Designing a minibinder against a bacterial ribosomal RNA methyltransferase

The target was a 23S rRNA m2G1835 methyltransferase from Bacillales, possibly just one domain of the enzyme. The site lay along its beta strands, bordered by loops and helices, and mixed several arginines with hydrophobic side chains. None of these binders was made or assayed, so every structure and every effect on binding is a prediction.

Target sequence: MADQYFVSQPGAPSERRAVALRVRGLDVMLMTDTGVFSRHRVDYGTRLLIESMDVPERGQVLDLGCGYGPIGIAAALLQPGVQVTMVDINERAVELAKENARRLRLGRVEVYVSDGFAGLGDRRFDRVYCNPPIRAGKEQVYRLLSEAAGHLADKGQVWVVVQKKQGADSLKRELARHFREVSDVARSGGFHVYRCMEPVNLPQSPESSS

Starting minibinder, 63 residues: SDKETLKYISKLSPIAKKQGADPDGPEVIENLKEKTLKFSFEVYETGKQVNFLLTKDGIRQLK

Predicted structure:
Amino acid sequence: MADQYFVSQPGAPSERRAVALRVRGLDVMLMTDTGVFSRHRVDYGTRLLIESMDVPERGQVLDLGCGYGPIGIAAALLQPGVQVTMVDINERAVELAKENARRLRLGRVEVYVSDGFAGLGDRRFDRVYCNPPIRAGKEQVYRLLSEAAGHLADKGQVWVVVQKKQGADSLKRELARHFREVSDVARSGGFHVYRCMEPVNLPQSPESSS
Amino acid sequence: SDKETLKYISKLSPIAKKQGADPDGPEVIENLKEKTLKFSFEVYETGKQVNFLLTKDGIRQLK
């Protein structure tokens, strides 16, 4: 048993990489990928989102495009009673986020692979958090965030961070087509955090049809 | 341990900040063969790194 706690396998790294998540009184280490993904500290946009986001004491929250898990893990640590779902299309990201949640002994966190909302069925969330990938292109980002409007529980909110130079103003206008309230709740370092509430659904009102 | 690593980060962060680096959220690279920890703070805007190495002999700043 002890000889299996650290078993060398083909491709096993000789080094491990981590970043410190130090925000809102959090003080934890998160493992990152030894490969292409994790090159730097917790990115500025992600820290700004974590600093600004509302996490309810109870309910269901989604970390959409979770990466190695900083947003969803922060939510679970800030409010231990909340149920956190973390999804990413990248299998390596999901594996890393699972390991980070396990290392921190987070019992109300689930992590799995999903292409946006495809793996989430008709689930509804009290909060959806997103730091969308800038390289996906604006059409994909817009589609993802408009879909989020259909996955909100009653009085649910979408929280998104975006860089000004990467189309923050255009994103705000697009979000305003899908949400009655889009608030610019934090601006720092060229990033904006938008809080979106009250999905607009003019010809329909069916929460059961989602 | 993570607690030990975070204590070093708390000691190094002000030193890195004085040199213009972001004191929050450094990357830590553990070399499992050499049993060392490298703490990498990044200067905002330039991407320049302020690096420290912890060995069995103590901690020092790298050039």

In the starting model, the binder's first strand paired with a target strand. Binder Pro26, Val28, Glu30 and the loop residue Leu32 made backbone hydrogen bonds with target Ala20, Ala18, Arg16 and Ser14, respectively. The binder's first helix lay over target Met29, and its acidic side chains formed salt bridges with target Arg16, Arg17, Arg41, Arg47 and Arg103. Each round mutated the running best, beginning with this design, and was judged against it.

Round 1, D24Y+I29V, was expected to help. In the loop before the binder's first strand, Asp24 had rested against target Arg47. Tyr24 kept that contact, reached target Arg22 and hydrogen-bonded to its backbone. On the strand, Val29 touched target Glu15 and Arg17 just as isoleucine had. An aromatic ring suits the flat end of an arginine, so the tyrosine seemed the likelier contributor, though neither mutation was tried alone. Both were carried forward.

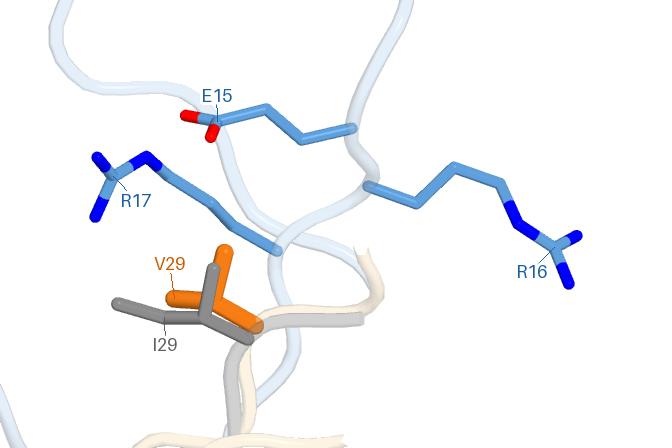
I29V beside target Glu15, Arg16 and Arg17, with the old side chain in gray, the new one in orange and target residues in blue. Here and below, any dashes link polar atoms that lie close in one sampled model; a bond that most other predictions lack is treated as absent in the text.

Round 2 tried V28N+V29M+Q49L, which was expected to hurt badly. Binder Val28 had packed against target Met29 and Val29 against target Glu15 and Arg17, while Gln49, on the third strand, only grazed target His40. The variant could not be placed reliably, leaving no new contacts to read. Valine favors strands, so replacing both may have weakened the pairing, and asparagine would be a poor partner for methionine.

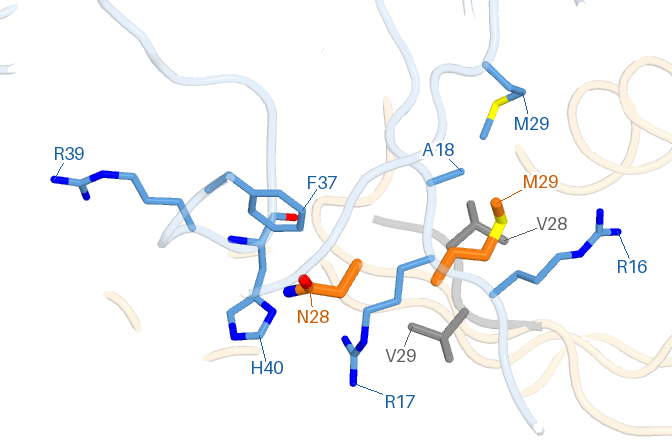
V28N+V29M laid onto the earlier design's pose, with target residues including Arg17, Ala18 and Met29.

In round 3, D22W+V29H+K33L was also expected to hurt greatly. The binder's loop residue Asp22 had formed a salt bridge with target Arg47, Val29 had lain against target Glu15 and Arg17, and Lys33 had hardly reached target Ser14. Again no dependable pose emerged. Trading the carboxylate for a bulky indole was one plausible cause, and losing the strand valine another.

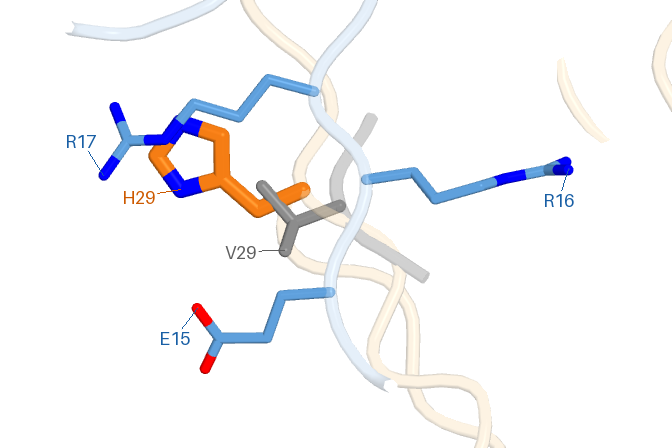
V29H with target Glu15, Arg16 and Arg17.

The mutations of round 4, G25P+V29T, were expected to hurt. Gly25, early in the binder's first strand, had only brushed the target, whereas Pro25 met target Ala20, Arg22 and Asp27, and binder Tyr24 gained contacts with target Arg41 and Val42. However, Thr29 kept target Glu15 while losing Arg17, and binder Leu6 lost target Val28. Those losses, or proline's constraint on the backbone, may have outweighed the added packing.

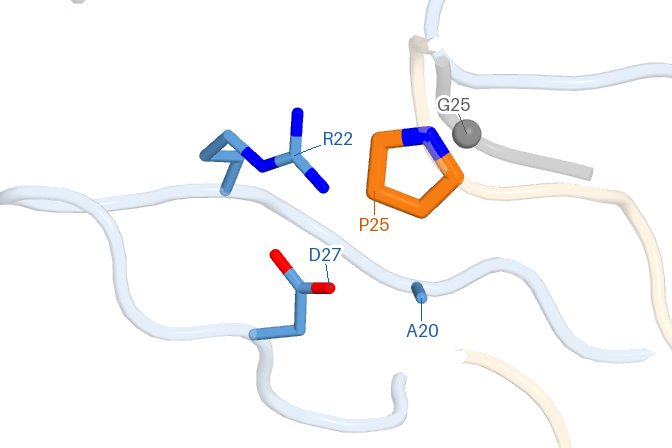
G25P with target Ala20, Arg22 and Asp27.

Round 5 brought Y24Q+V28E, a pair expected to hurt severely. It removed the binder ring that had lain against target Arg22 and Arg47 and put a charge where Val28 had met target Met29. The model gave no trustworthy placement. Shielding a carboxylate from water against a methionine would be costly, although the loss of the tyrosine could also have mattered.

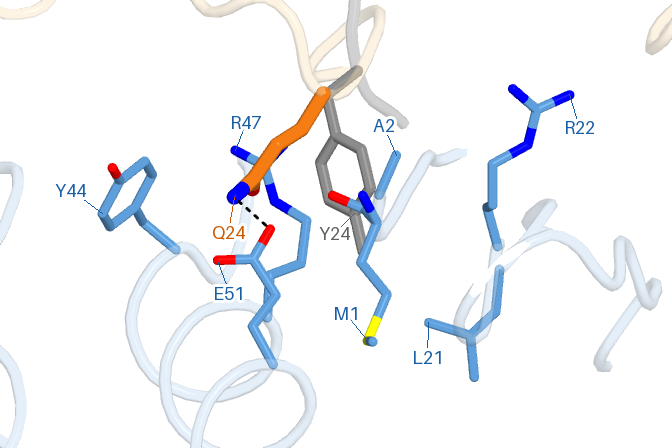
Y24Q with target residues including Leu21, Arg22, Tyr44 and Arg47.

L6P+E30D, in round 6, was expected to hurt. Leu6, in the binder's first helix, had covered target Asp27, Val28 and Met29. Proline, which tends to distort helices, retained only Met29, and binder Asp2 lost its own packing against that residue. On the strand, Asp30 preserved the backbone hydrogen bond with target Arg16 but lost the salt bridge, presumably because aspartate is a methylene shorter than glutamate.

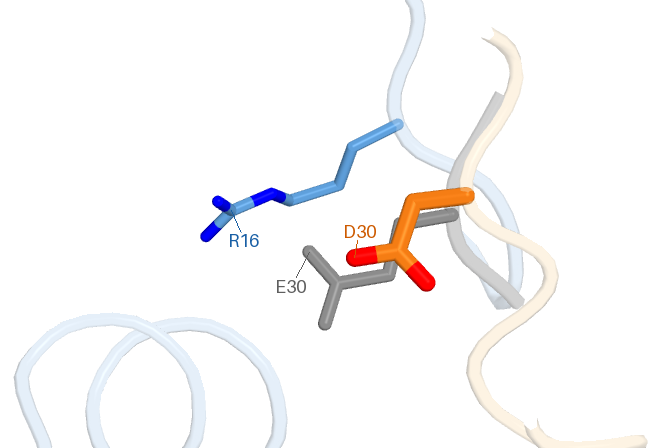
E30D with target Arg16.

Round 7 combined Y24E+L32K+Q49H and was expected to hurt. Despite its complementary charge, binder Glu24 scarcely reached target Arg22 and Arg47, where tyrosine had packed. Leu32 had rested on target Ser14 and Arg16; Lys32 kept the backbone bond to Ser14 but packed only against Arg16, bringing like charges together. Binder position 49 went from grazing target His40 to no consistent contact. Lost aromatic packing and charge repulsion both seemed reasonable explanations.

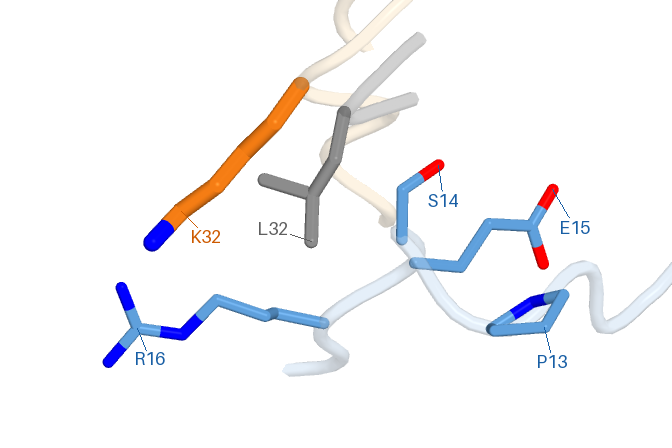
L32K with target Pro13, Ser14, Glu15 and Arg16.

In round 8, V28A+K33T was expected to hurt a great deal. The binder no longer settled into a reliable pose. Since its Lys33 had merely skimmed target Ser14, suspicion fell on Val28, whose packing against target Met29 a methyl group might not replace. This valine had now been changed to asparagine, glutamate and alanine with the same result, though always alongside other mutations.

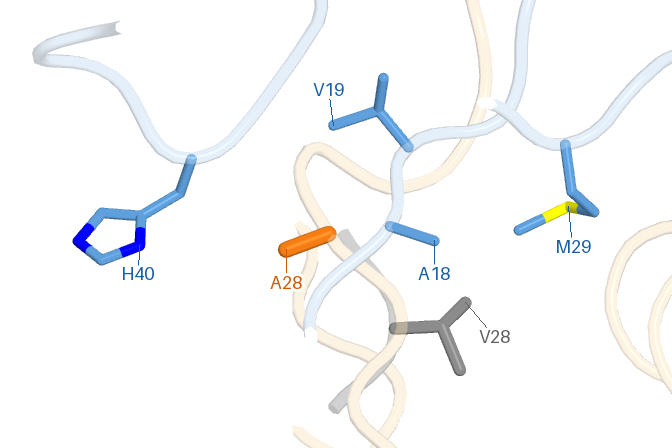
V28A laid onto the earlier design's pose, with target Ala18, Val19, Met29 and His40.

Round 9, P26S+K33L, was expected to hurt substantially. Binder Ser26 kept the backbone hydrogen bond with target Ala20 but lost the packing that proline had made there, while Leu33 made firmer contact with target Ser14 than lysine had. Position 26 may have needed nonpolar bulk, but these modest changes did not fully explain so large an effect.

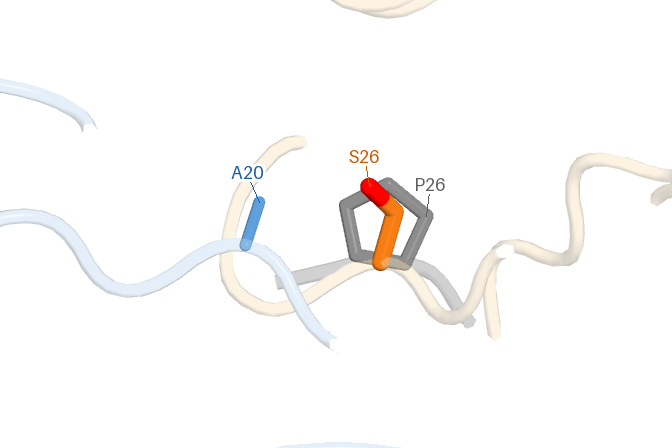
P26S with target Ala20.

Round 10 introduced G25M+P26I+Y44I, which was expected to help. Where binder Gly25 had offered almost nothing, Met25 packed against target Val19, Leu21, Val42 and Arg47. Ile26 retained the backbone bond and packing with target Ala20 and added Arg22. In a binder loop, Tyr44 had only skirted target Arg41 and Gly189 in the running best; Ile44 sat against Gly189 and the target's own Tyr44.

Target Arg22 also gained packing from binder Ile9, a hydrogen bond from Ser10 and a backbone-to-backbone bond with Tyr24. In exchange, binder Ile9, Glu27 and Glu42 lost contacts with target Met29, His40 and Arg41, respectively. Covering a largely hydrophobic patch with a flexible methionine was an attractive explanation, but the credit belonged to the set, which became part of the running best.

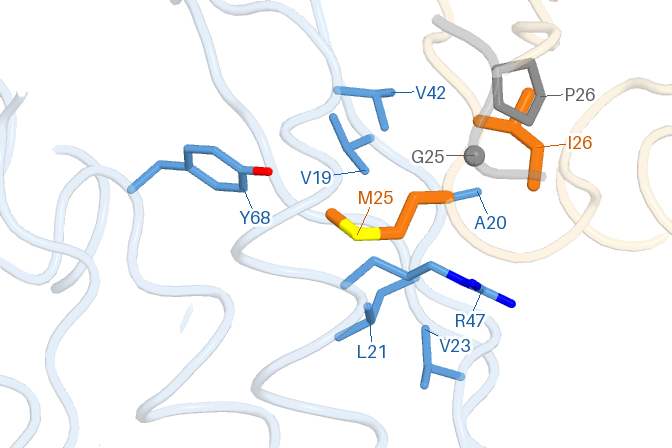
G25M+P26I with target residues including Val19, Ala20, Leu21, Val42 and Arg47.

S10D+M25G, in round 11, was expected to hurt badly. In the binder's first helix, Asp10 replaced serine's hydrogen bond to target Arg22 with a salt bridge, while Gly25 gave up the methionine's packing and only grazed target Arg41. The pose shifted. Binder Ile9 moved from target Arg22 back to Met29, Asp22 lost its salt bridge to target Arg47, and Tyr24 lost its backbone pairing with Arg22. The new charge pair apparently could not make up for these losses.

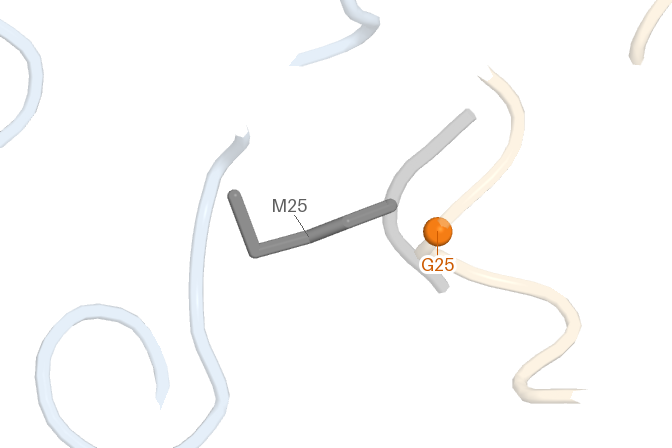
M25G, with the old binder laid onto the new pose and no target residue near enough to be drawn.

Round 12 tried I26W+E27R, and this too was expected to hurt greatly. Binder Trp26 touched target Val19, Ala20 and Asp27 but lost isoleucine's backbone bond with Ala20 and its contact with Arg22, which binder Ile9 and Ser10 also released. At binder position 27, a salt bridge with target Arg17 became a close approach of positive charges. An oversized ring and electrostatic repulsion could each have disturbed the strand pairing.

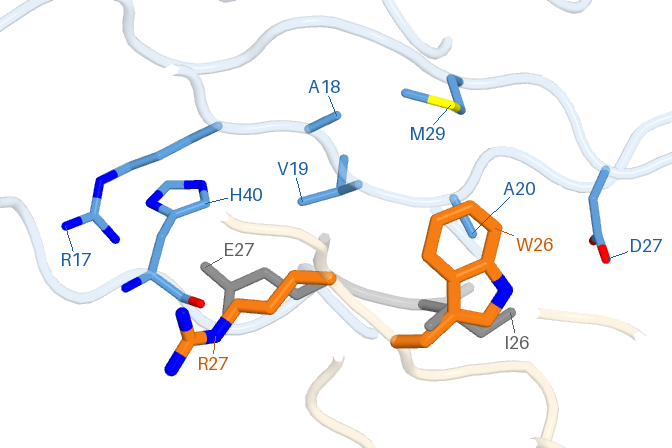
I26W+E27R with target residues including Arg17, Val19, Ala20 and Asp27.

In round 13, Y24N+I26V+V29I was expected to hurt severely. Binder Asn24 touched target Arg22 and Arg47 but lacked tyrosine's backbone bond with Arg22. Val26 held its backbone bond with target Ala20 yet lost the packing against Ala20 and Arg22. Ile29 met target Glu15 and Arg17 as valine had, so the damage more probably arose at positions 24 and 26.

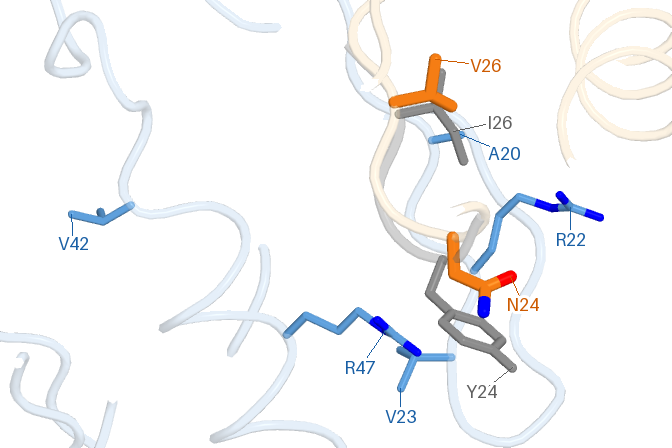
Y24N+I26V with target Ala20, Arg22, Val23, Val42 and Arg47.

Round 15's predecessor in sequence, round 14, made L6R+M25R, which was expected to hurt a great deal. Binder Leu6 had covered target Asp27, Val28 and Met29, and Met25 the patch around target Val19, Leu21 and Val42. With arginine at both positions, no credible pose was found. Placing positive charges against mostly nonpolar surfaces, in a site already rich in arginine, was the probable trouble.

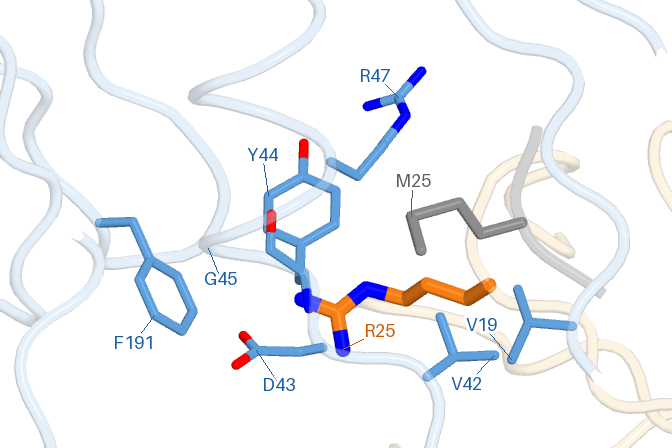
M25R laid onto the earlier design's pose, with target residues including Val19, Val42, Asp43 and Arg47.

Round 15, M25G+I26V+V29I, was expected to hurt. Binder Gly25 left the hydrophobic patch uncovered, Val26 lost both the packing and the backbone bond at target Ala20, and Tyr24 lost its backbone bond with target Arg22. Ile29 kept valine's contacts. Binder Ile9, Glu27 and Glu42 regained contact with target Met29, His40 and Arg41, respectively, but this seemingly did not compensate for the loosened start of the strand.

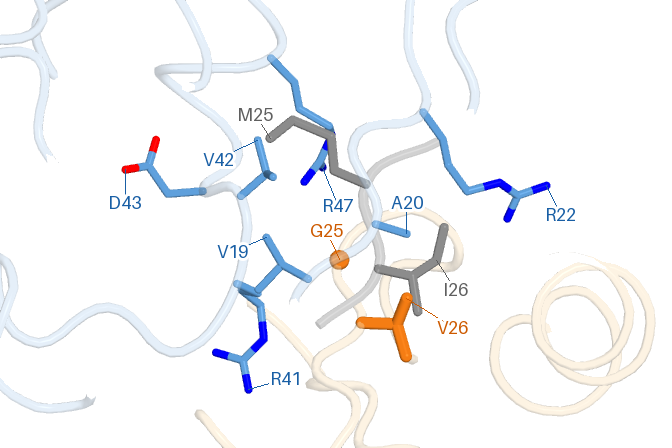
M25G+I26V with target residues including Val19, Ala20, Arg22, Arg41 and Arg47.

The best design overall came from round 10 and carried D24Y+G25M+P26I+I29V+Y44I. Its interface was modelled with confidence, and it was predicted to be far better than the start.

Final sequence: SDKETLKYISKLSPIAKKQGADPYMIEVVENLKEKTLKFSFEVIETGKQVNFLLTKDGIRQLK

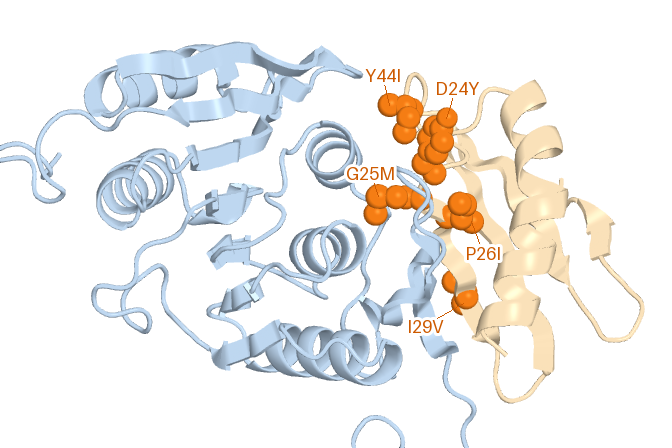
The whole final complex, with the target in pale blue, the binder in pale orange and side chains that differ from the start as orange spheres.

Because mutations always came in groups, the preferences of individual positions remained inferences. The predictions favored a binder whose backbone paired with the target from Ser14 to Arg22, through binder positions 24, 26, 28, 30 and 32. Along that stretch they favored an aromatic Tyr24 against target Arg47, a long nonpolar Met25 over target Val19, Leu21 and Val42, a branched Ile26 against target Ala20 and Arg22, and Val28 on target Met29. At binder position 29, valine and isoleucine made the same contacts. Further packing came from binder Leu6 around target Met29, Leu32 beside target Arg16, and Ile44 against target Tyr44 and Gly189.

The favored design also kept binder Asp2, Asp22, Glu27 and Glu30 opposite target Arg103, Arg47, Arg17 and Arg16, respectively, although variants with added acids at positions 10 or 24 fared worse. The predictions disfavored positive charges facing this site, proline at binder positions 6 or 25, glycine in place of Met25, a smaller or much larger side chain in place of Ile26, and a polar or smaller one in place of Val28.